Researcher: The surface this nanobody covers is a patch of strands, their neighbouring loops and a spot on one helix of a DUF2007 domain-containing protein from Actinomycetota.

The target sequence is: MPWPRFRKPAPKEDPDVSVDDPRLDGWETVSTFEDRATAVAWRDRLRELGVAASCVADRPLDRFGRGDVYLVVPPDQWSRANEIVENLE

The starting binder is: QVQLVESGGGVVQPGRSLRLSCAASGFTSKIIRMGWYRQAPGKQRELVASIIGGSGHTNYADSVKGRFTISRDNSKNTMYLQMNSLKPEDTAVYYCATDTSPTMREYRYWGQGTQVTVSS

Backbone model:
Amino acid sequence: MPWPRFRKPAPKEDPDVSVDDPRLDGWETVSTFEDRATAVAWRDRLRELGVAASCVADRPLDRFGRGDVYLVVPPDQWSRANEIVENLE
Amino acid sequence: QVQLVESGGGVVQPGRSLRLSCAASGFTSKIIRMGWYRQAPGKQRELVASIIGGSGHTNYADSVKGRFTISRDNSKNTMYLQMNSLKPEDTAVYYCATDTSPTMREYRYWGQGTQVTVSS
Repeated sequence: MPWPRFRKPAPKEDPDVSVDDPRLDGWETVSTFEDRATAVAWRDRLRELGVAASCVADRPLDRFGRGDVYLVVPPDQWSRANEIVENLE
Repeated sequence: QVQLVESGGGVVQPGRSLRLSCAASGFTSKIIRMGWYRQAPGKQRELVASIIGGSGHTNYADSVKGRFTISRDNSKNTMYLQMNSLKPEDTAVYYCATDTSPTMREYRYWGQGTQVTVSS
């Protein structure tokens, strides 16, 4: 099957999980997860409570959304975010 | 307050083994990225091994694959480098490095280094 200049398109940037986003450099890790859906649910819960949370990955997730996903927050919100996560886990 | 302390360096004969340790203290957030670097005299510092993320994904320099093993004990905030089949070209100062952010390209926290010398 000759596709001389076309490969499968690269996966679109995930709107909910950033890979290599320099705007989030220095944000601190609150929790790690092995799947997209769990991490995003926690991000949304933190955001509902007023924490500027984001999900990031250091490499693209697989097609099932599996891989290392980090829940990150600004450094000045880390302690509050950690208390929320620990109390709701 | 953040401190990284390397230990386990020394002088050994070729073919022998050493185990380096890096104990981290004073961090309030979670250490996510850990690595060992080395620098030989007159050479640039190079990555030797890293262990990253919740899954503990590892990388190794080609020159050490199959001989060195990085590991960590998260309960002690400590990482290790098991160095087997040491060669004279492994002679260097070995530095541990860590970071609490998954997105920082450079490590922000470094130890003072431990000397490893492999000679007959």

How should I read the comparisons?

Modeller: Every structure and outcome here reflects how a prediction model sees the interface, and none is a laboratory measurement. Each round edits the incumbent, the best design so far. Residues are numbered sequentially along each chain, without an antibody numbering scheme.

Researcher: What happens with S29F and I52N?

Modeller: Binder Ser29, in CDR1, hydrogen-bonds to target Glu28 and rests against it and Trp78. Binder Ile52, in CDR2, grazes target Asp58, Asp68 and Tyr70. The variant scores far below the start. It has no reliable placement on the target, so contacts cannot show which edit is responsible.

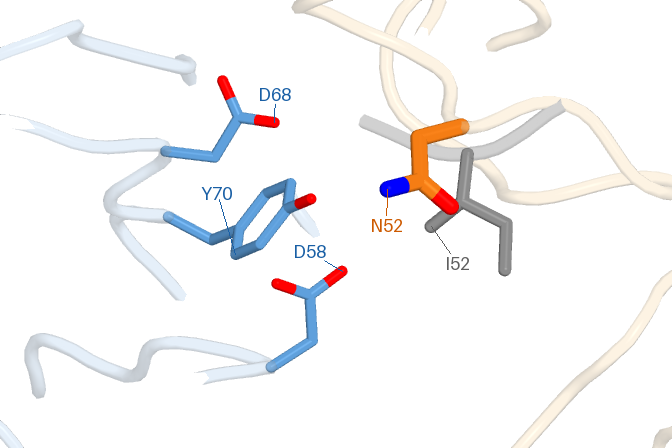
I52N beside target Asp58, Asp68 and Tyr70, with the old side chain gray, the new one orange and target residues blue. In every panel, a dashed line is a polar contact in that particular model; the description keeps to bonds found in a majority of the models.

Researcher: And K30S with R105T?

Modeller: Binder Lys30 lies against target Val30 and hydrogen-bonds to its backbone, while Arg105 in CDR3 has no consistent partner. Predicted binding is greatly reduced, and the pose is uncertain. Serine may be too short to replace lysine, though an indirect effect of R105T is also possible.

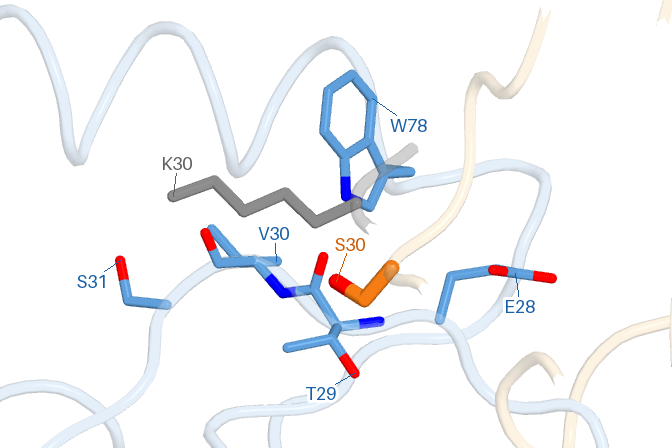
K30S near target Thr29, Val30 and Ser31.

Researcher: How about H57E and T100H?

Modeller: His57 in CDR2 leans on target Arg59. Thr100 in CDR3 hydrogen-bonds to target Glu28 and Thr29, pairing backbone to backbone with the latter. This scores below the incumbent, with no dependable pose. A histidine ring may fit poorly where the two backbones come so close.

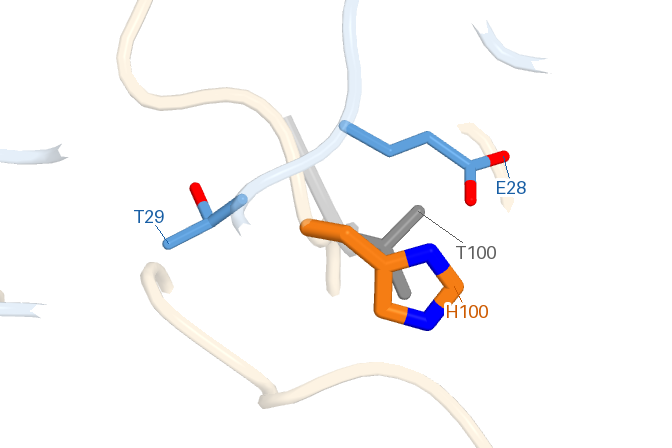
T100H next to target Glu28 and Thr29.

Researcher: What if S29F comes with S55G?

Modeller: Binder Ser29 touches target Glu28 and Trp78, and Ser55 in CDR2 bonds to target Asp68 through both backbone and side chain. Predicted binding is reduced. The new contacts are unresolved, but phenylalanine and glycine each remove a bonding hydroxyl, and either loss could matter.

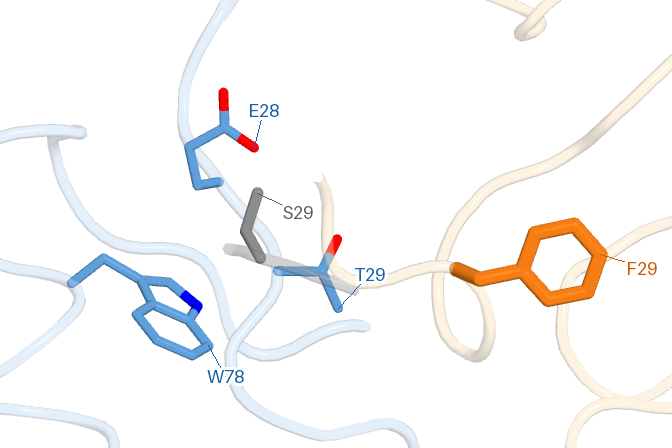
S29F with target Glu28, Thr29 and Trp78.

Researcher: What do H57M and M104R do?

Modeller: Binder His57 contacts target Arg59, and Met104 in CDR3 lies over target Asp25 and Gly26. Predicted binding is improved, so both edits are carried forward. Binder Met57 still meets target Arg59, while binder Arg104 keeps the Gly26 contact and forms a salt bridge with target Glu28. Elsewhere, binder Arg33 gains a salt bridge to target Asp58, and binder Ser29 loses its packing against Glu28 but keeps the hydrogen bond. Added positive charge plausibly suits this acidic surface, although neither edit is tested alone.

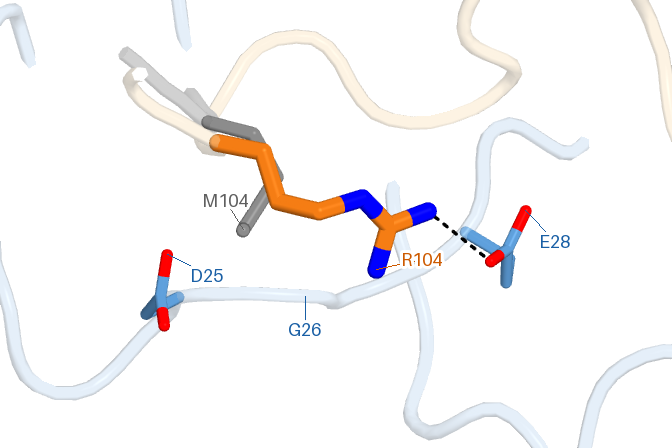
M104R among target Asp25, Gly26 and Glu28.

Researcher: From that incumbent, what about I32L and T100L?

Modeller: Ile32 in CDR1 sits against target Thr29 and Tyr70, and binder Thr100 bonds to target Glu28 and Thr29. The pair scores far below the incumbent and yields no trustworthy pose. Leucine cannot reproduce threonine's side-chain hydrogen bond, which may be part of the cost.

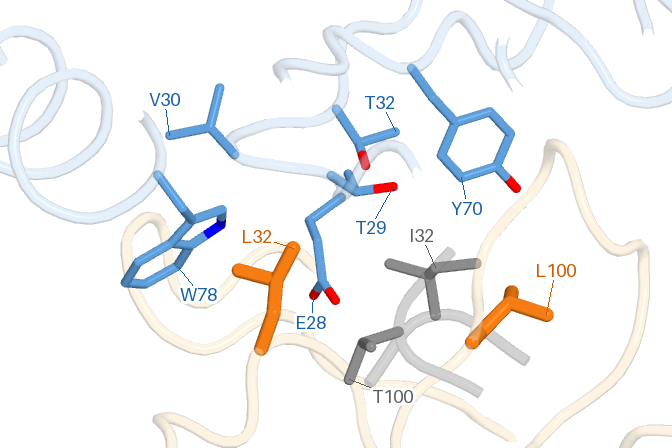
T100L and I32L near target Glu28, Thr29 and Tyr70.

Researcher: And R33N by itself?

Modeller: Arg33 in CDR1 makes the salt bridge to target Asp58. Predicted binding is sharply reduced, with no settled pose. Here the edit is isolated, and the likely reason is that asparagine has neither the charge nor the reach to pair with that carboxylate as arginine does.

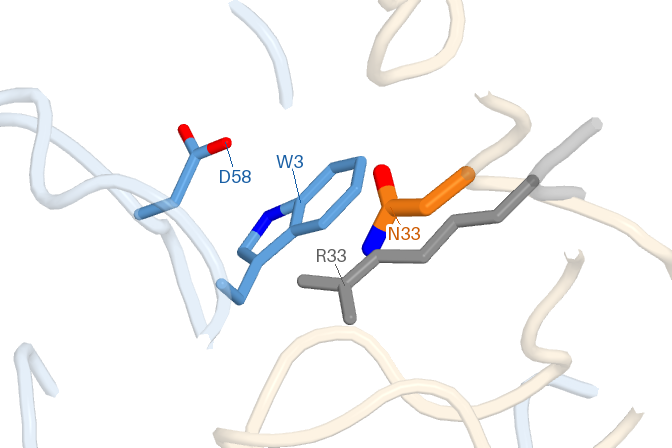
R33N with target Trp3 and Asp58.

Researcher: How do G54I and R104S fare?

Modeller: The backbone of Gly54 in CDR2 bonds to target Asp68, and binder Arg104 engages target Gly26 and Glu28. They score far below the incumbent, leaving the placement unclear. Serine gives up the charge needed for a salt bridge, and branched isoleucine might strain CDR2.

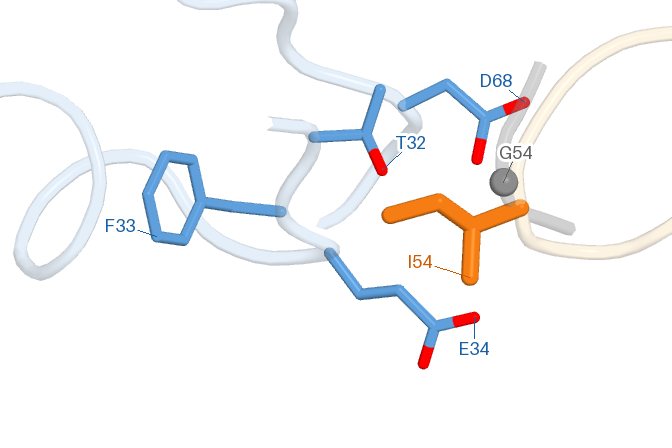
G54I beside target Thr32, Phe33, Glu34 and Asp68.

Researcher: What about I32V together with D99S?

Modeller: Binder Ile32 touches target Thr29 and Tyr70, whereas Asp99 in CDR3 makes no lasting target contact. Predicted binding is heavily reduced. No reliable pose emerges to explain it. Valine trims away one carbon, and the aspartate might help shape its own loop, but this round cannot separate those effects.

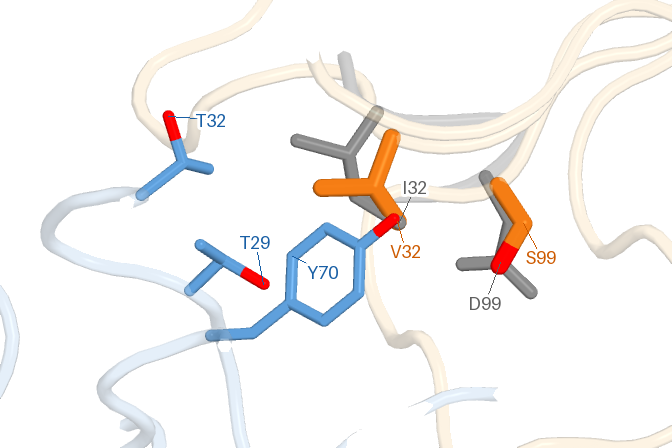
I32V and D99S with target Thr29, Thr32 and Tyr70.

Researcher: And G53R with S55T?

Modeller: In CDR2, the Gly53 backbone bonds to target Tyr70, and Ser55 holds target Asp68. This variant scores far below the incumbent. Its geometry is uncertain, but extra bulk may keep the loop's backbone from approaching the target.

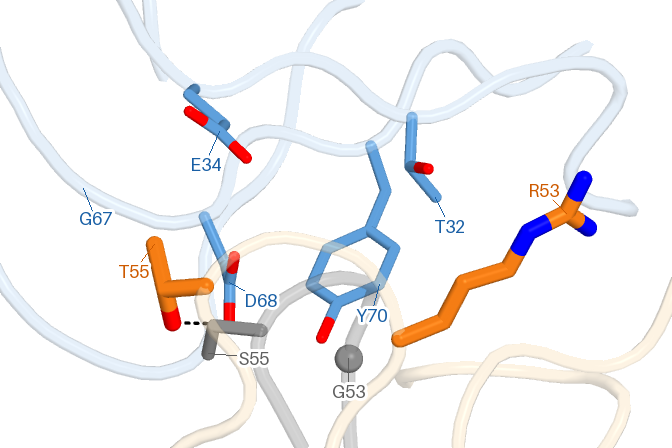
S55T and G53R near target Gly67, Asp68 and Tyr70.

Researcher: What comes of I32T and I52F?

Modeller: Binder Ile32 rests on target Thr29 and Tyr70, and binder Ile52 skims target Asp58, Asp68 and Tyr70. Predicted binding is much reduced, without a credible pose. Threonine makes a packing side chain more polar, while phenylalanine could crowd its neighbours.

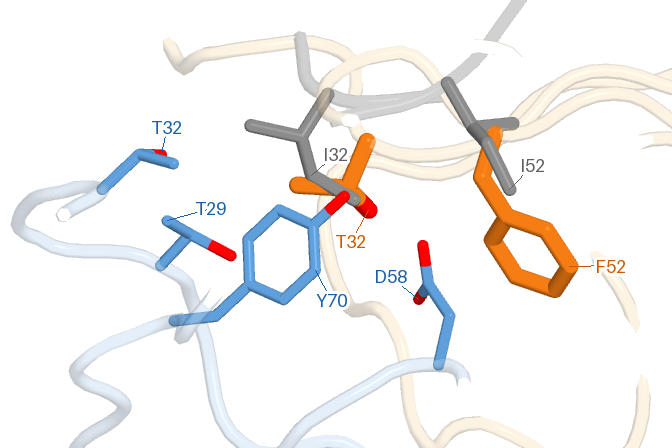
I32T and I52F around target Thr29, Asp58 and Tyr70.

Researcher: Suppose K30S is paired with S55G?

Modeller: In this incumbent, binder Lys30 simply lies against target Val30, and binder Ser55 bonds to target Asp68. The result scores far below it and cannot be placed with confidence. Shortening both side chains may loosen CDR1 and CDR2 at once.

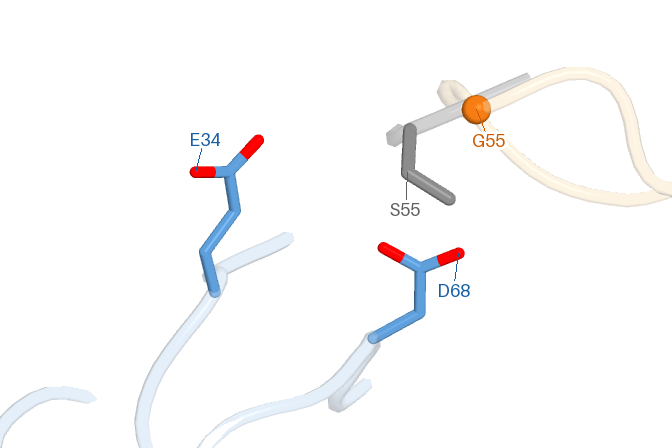
S55G next to target Glu34 and Asp68.

Researcher: What about S55N and T100Y?

Modeller: Binder Ser55 and Thr100 offer their hydroxyls to target Asp68 and Glu28, respectively. Predicted binding is strongly reduced, and the interface is unresolved. Both replacements can form hydrogen bonds, which suggests that size and geometry matter at one or both sites.

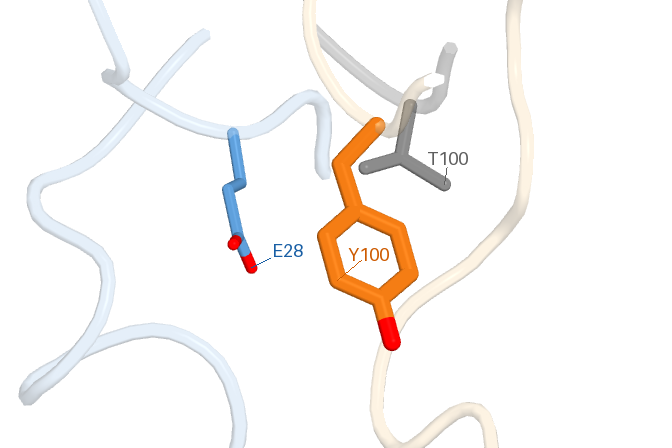
T100Y beside target Glu28.

Researcher: And M57W with S101L?

Modeller: Binder Met57 meets target Arg59. Ser101 in CDR3 nestles against target Gly26 and bonds to the backbone of target Trp27. The combination scores far below the incumbent, with no clear pose. Leucine lacks serine's hydroxyl, and either larger side chain might be hard to accommodate.

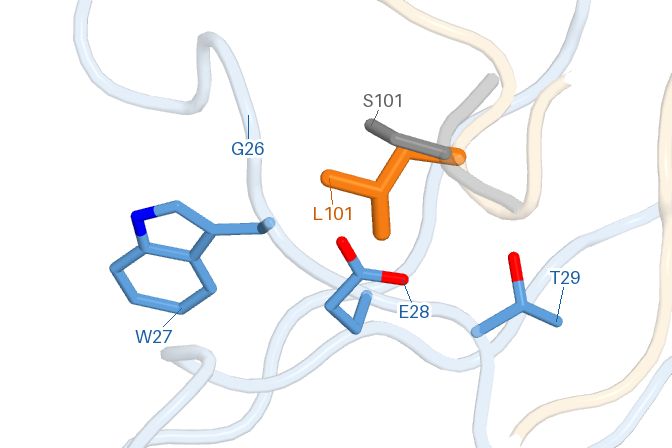
S101L along target Gly26, Trp27, Glu28 and Thr29.

Researcher: How do S29E and G54D compare?

Modeller: Binder Ser29 contacts target Glu28 and Trp78, and binder Gly54 bonds to target Asp68. Predicted binding is essentially unchanged, so the incumbent stays. Binder Glu29 keeps the Trp78 contact but puts negative charge near target Glu28. Binder Asp54 retains the backbone bond and adds a hydrogen bond to target Thr32. Binder Lys30 also gains bonding and packing with that threonine, and binder Thr28 reaches target Trp78. These gains may offset the repulsion.

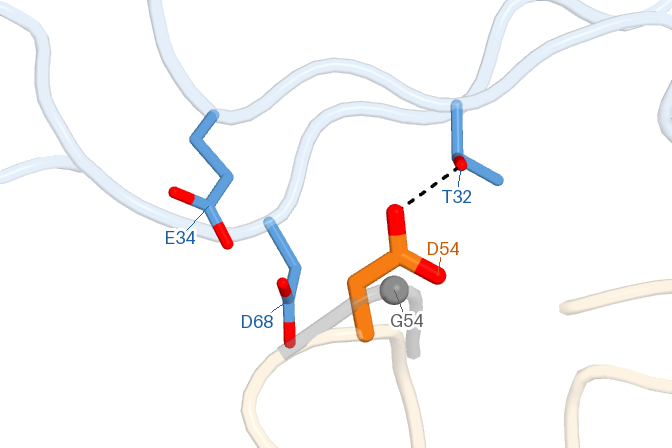
G54D near target Thr32, Glu34 and Asp68.

Researcher: What happens with M57D and T100L?

Modeller: Binder Met57 lies along target Arg59, and binder Thr100 bonds to target Glu28 and Thr29. This scores far below the incumbent, with the pose in doubt. Aspartate could in principle pair with arginine, but it adds negative charge near target Asp58. Losing the threonine hydroxyl is again a suspect.

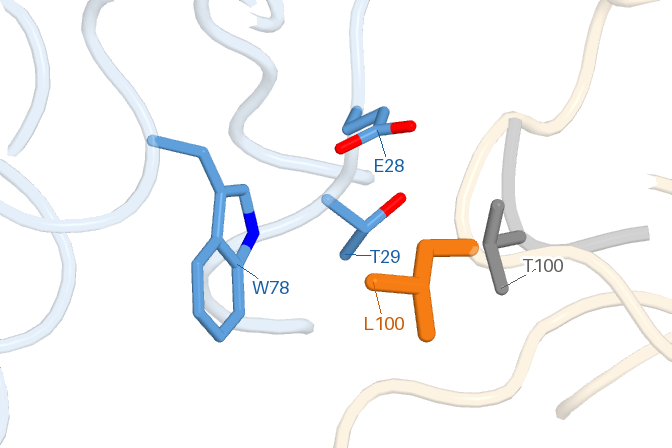
T100L with target Glu28, Thr29 and Trp78.

Researcher: And S29N with I52L?

Modeller: Binder Ser29 bonds to target Glu28 and touches Trp78, while binder Ile52 only brushes target Asp58, Asp68 and Tyr70. Predicted binding is greatly improved, and both edits join the incumbent. Binder Asn29 and Leu52 make the same contacts as their predecessors, so the contacts do not explain the gain. A subtly better fit at either site is possible.

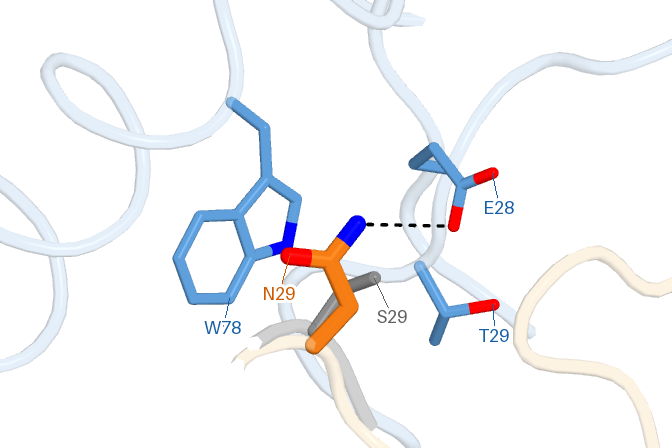
S29N beside target Glu28, Thr29 and Trp78.

Researcher: What do N29R and G53Y do?

Modeller: Binder Asn29 engages target Glu28 and Trp78, and the backbone of binder Gly53 bonds to target Tyr70. The variant scores far below the new incumbent. Binder Arg29 rests against target Glu28 and Trp78, forms a salt bridge with the former and bonds to the backbone of target Pro75. However, binder Tyr53 finds no stable contact, and binder Gly54 loses its bond to target Asp68. Disturbing CDR2 probably outweighs the new bonds.

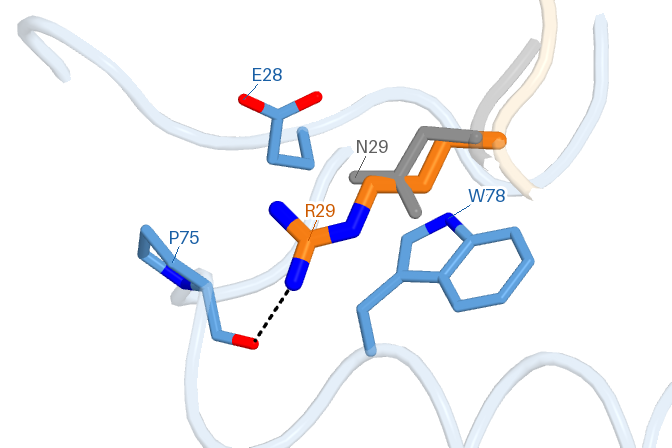
N29R among target Glu28, Pro75 and Trp78.

Researcher: What about I32V alone?

Modeller: Binder Ile32 sits against target Thr29 and Tyr70. The edit scores above the incumbent and is kept. Valine retains both contacts, perhaps fitting more easily while remaining branched and nonpolar. Its earlier poor showing may therefore reflect D99S, although the incumbent has also changed since that round.

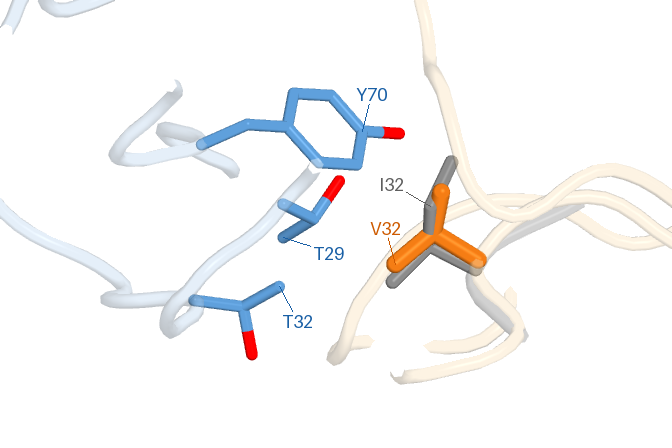
I32V next to target Thr29, Thr32 and Tyr70.

Researcher: Which design is best overall?

Modeller: The one carrying S29N, I32V, I52L, H57M and M104R, which scores far above the start and has a confidently predicted interface.

Its sequence is: QVQLVESGGGVVQPGRSLRLSCAASGFTNKIVRMGWYRQAPGKQRELVASILGGSGMTNYADSVKGRFTISRDNSKNTMYLQMNSLKPEDTAVYYCATDTSPTRREYRYWGQGTQVTVSS

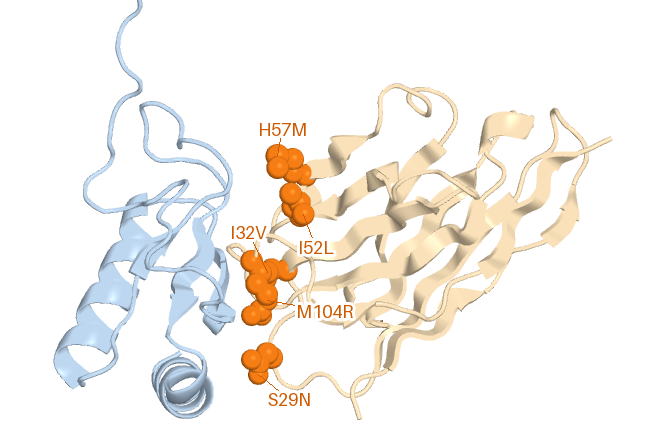
The whole final complex, with the target pale blue, the binder pale orange and side chains that differ from the start as orange spheres.

Researcher: So what does this target want from a binder?

Modeller: The predictions favor positive charges placed against its acids: binder Arg33 at target Asp58, and binder Arg104 at target Glu28. They also favor small hydroxyl side chains in CDR3, where Thr100, Ser101 and Thr103 hydrogen-bond along the target from Leu24 to Thr29. In CDR2, a compact stretch from Gly53 to Ser55 holds target Asp68 and Tyr70, though aspartate appears tolerated at position 54.

For packing, binder Val32 meets target Thr29 and Tyr70, binder Met57 meets target Arg59, and the unedited binder Pro102 covers target Val56, Tyr70 and Val72. Neutral, polar Asn29 and aliphatic Leu52 are favored as a pair in the binder.

The predictions argue against losing binder Arg33, adding bulk at binder positions 53, 100 or 101, and replacing binder Ser55. Binder Asp99 also deserves caution, even though it ends up near the like charge of target Glu28. Apart from Arg33, these warnings rest on paired edits and remain tentative.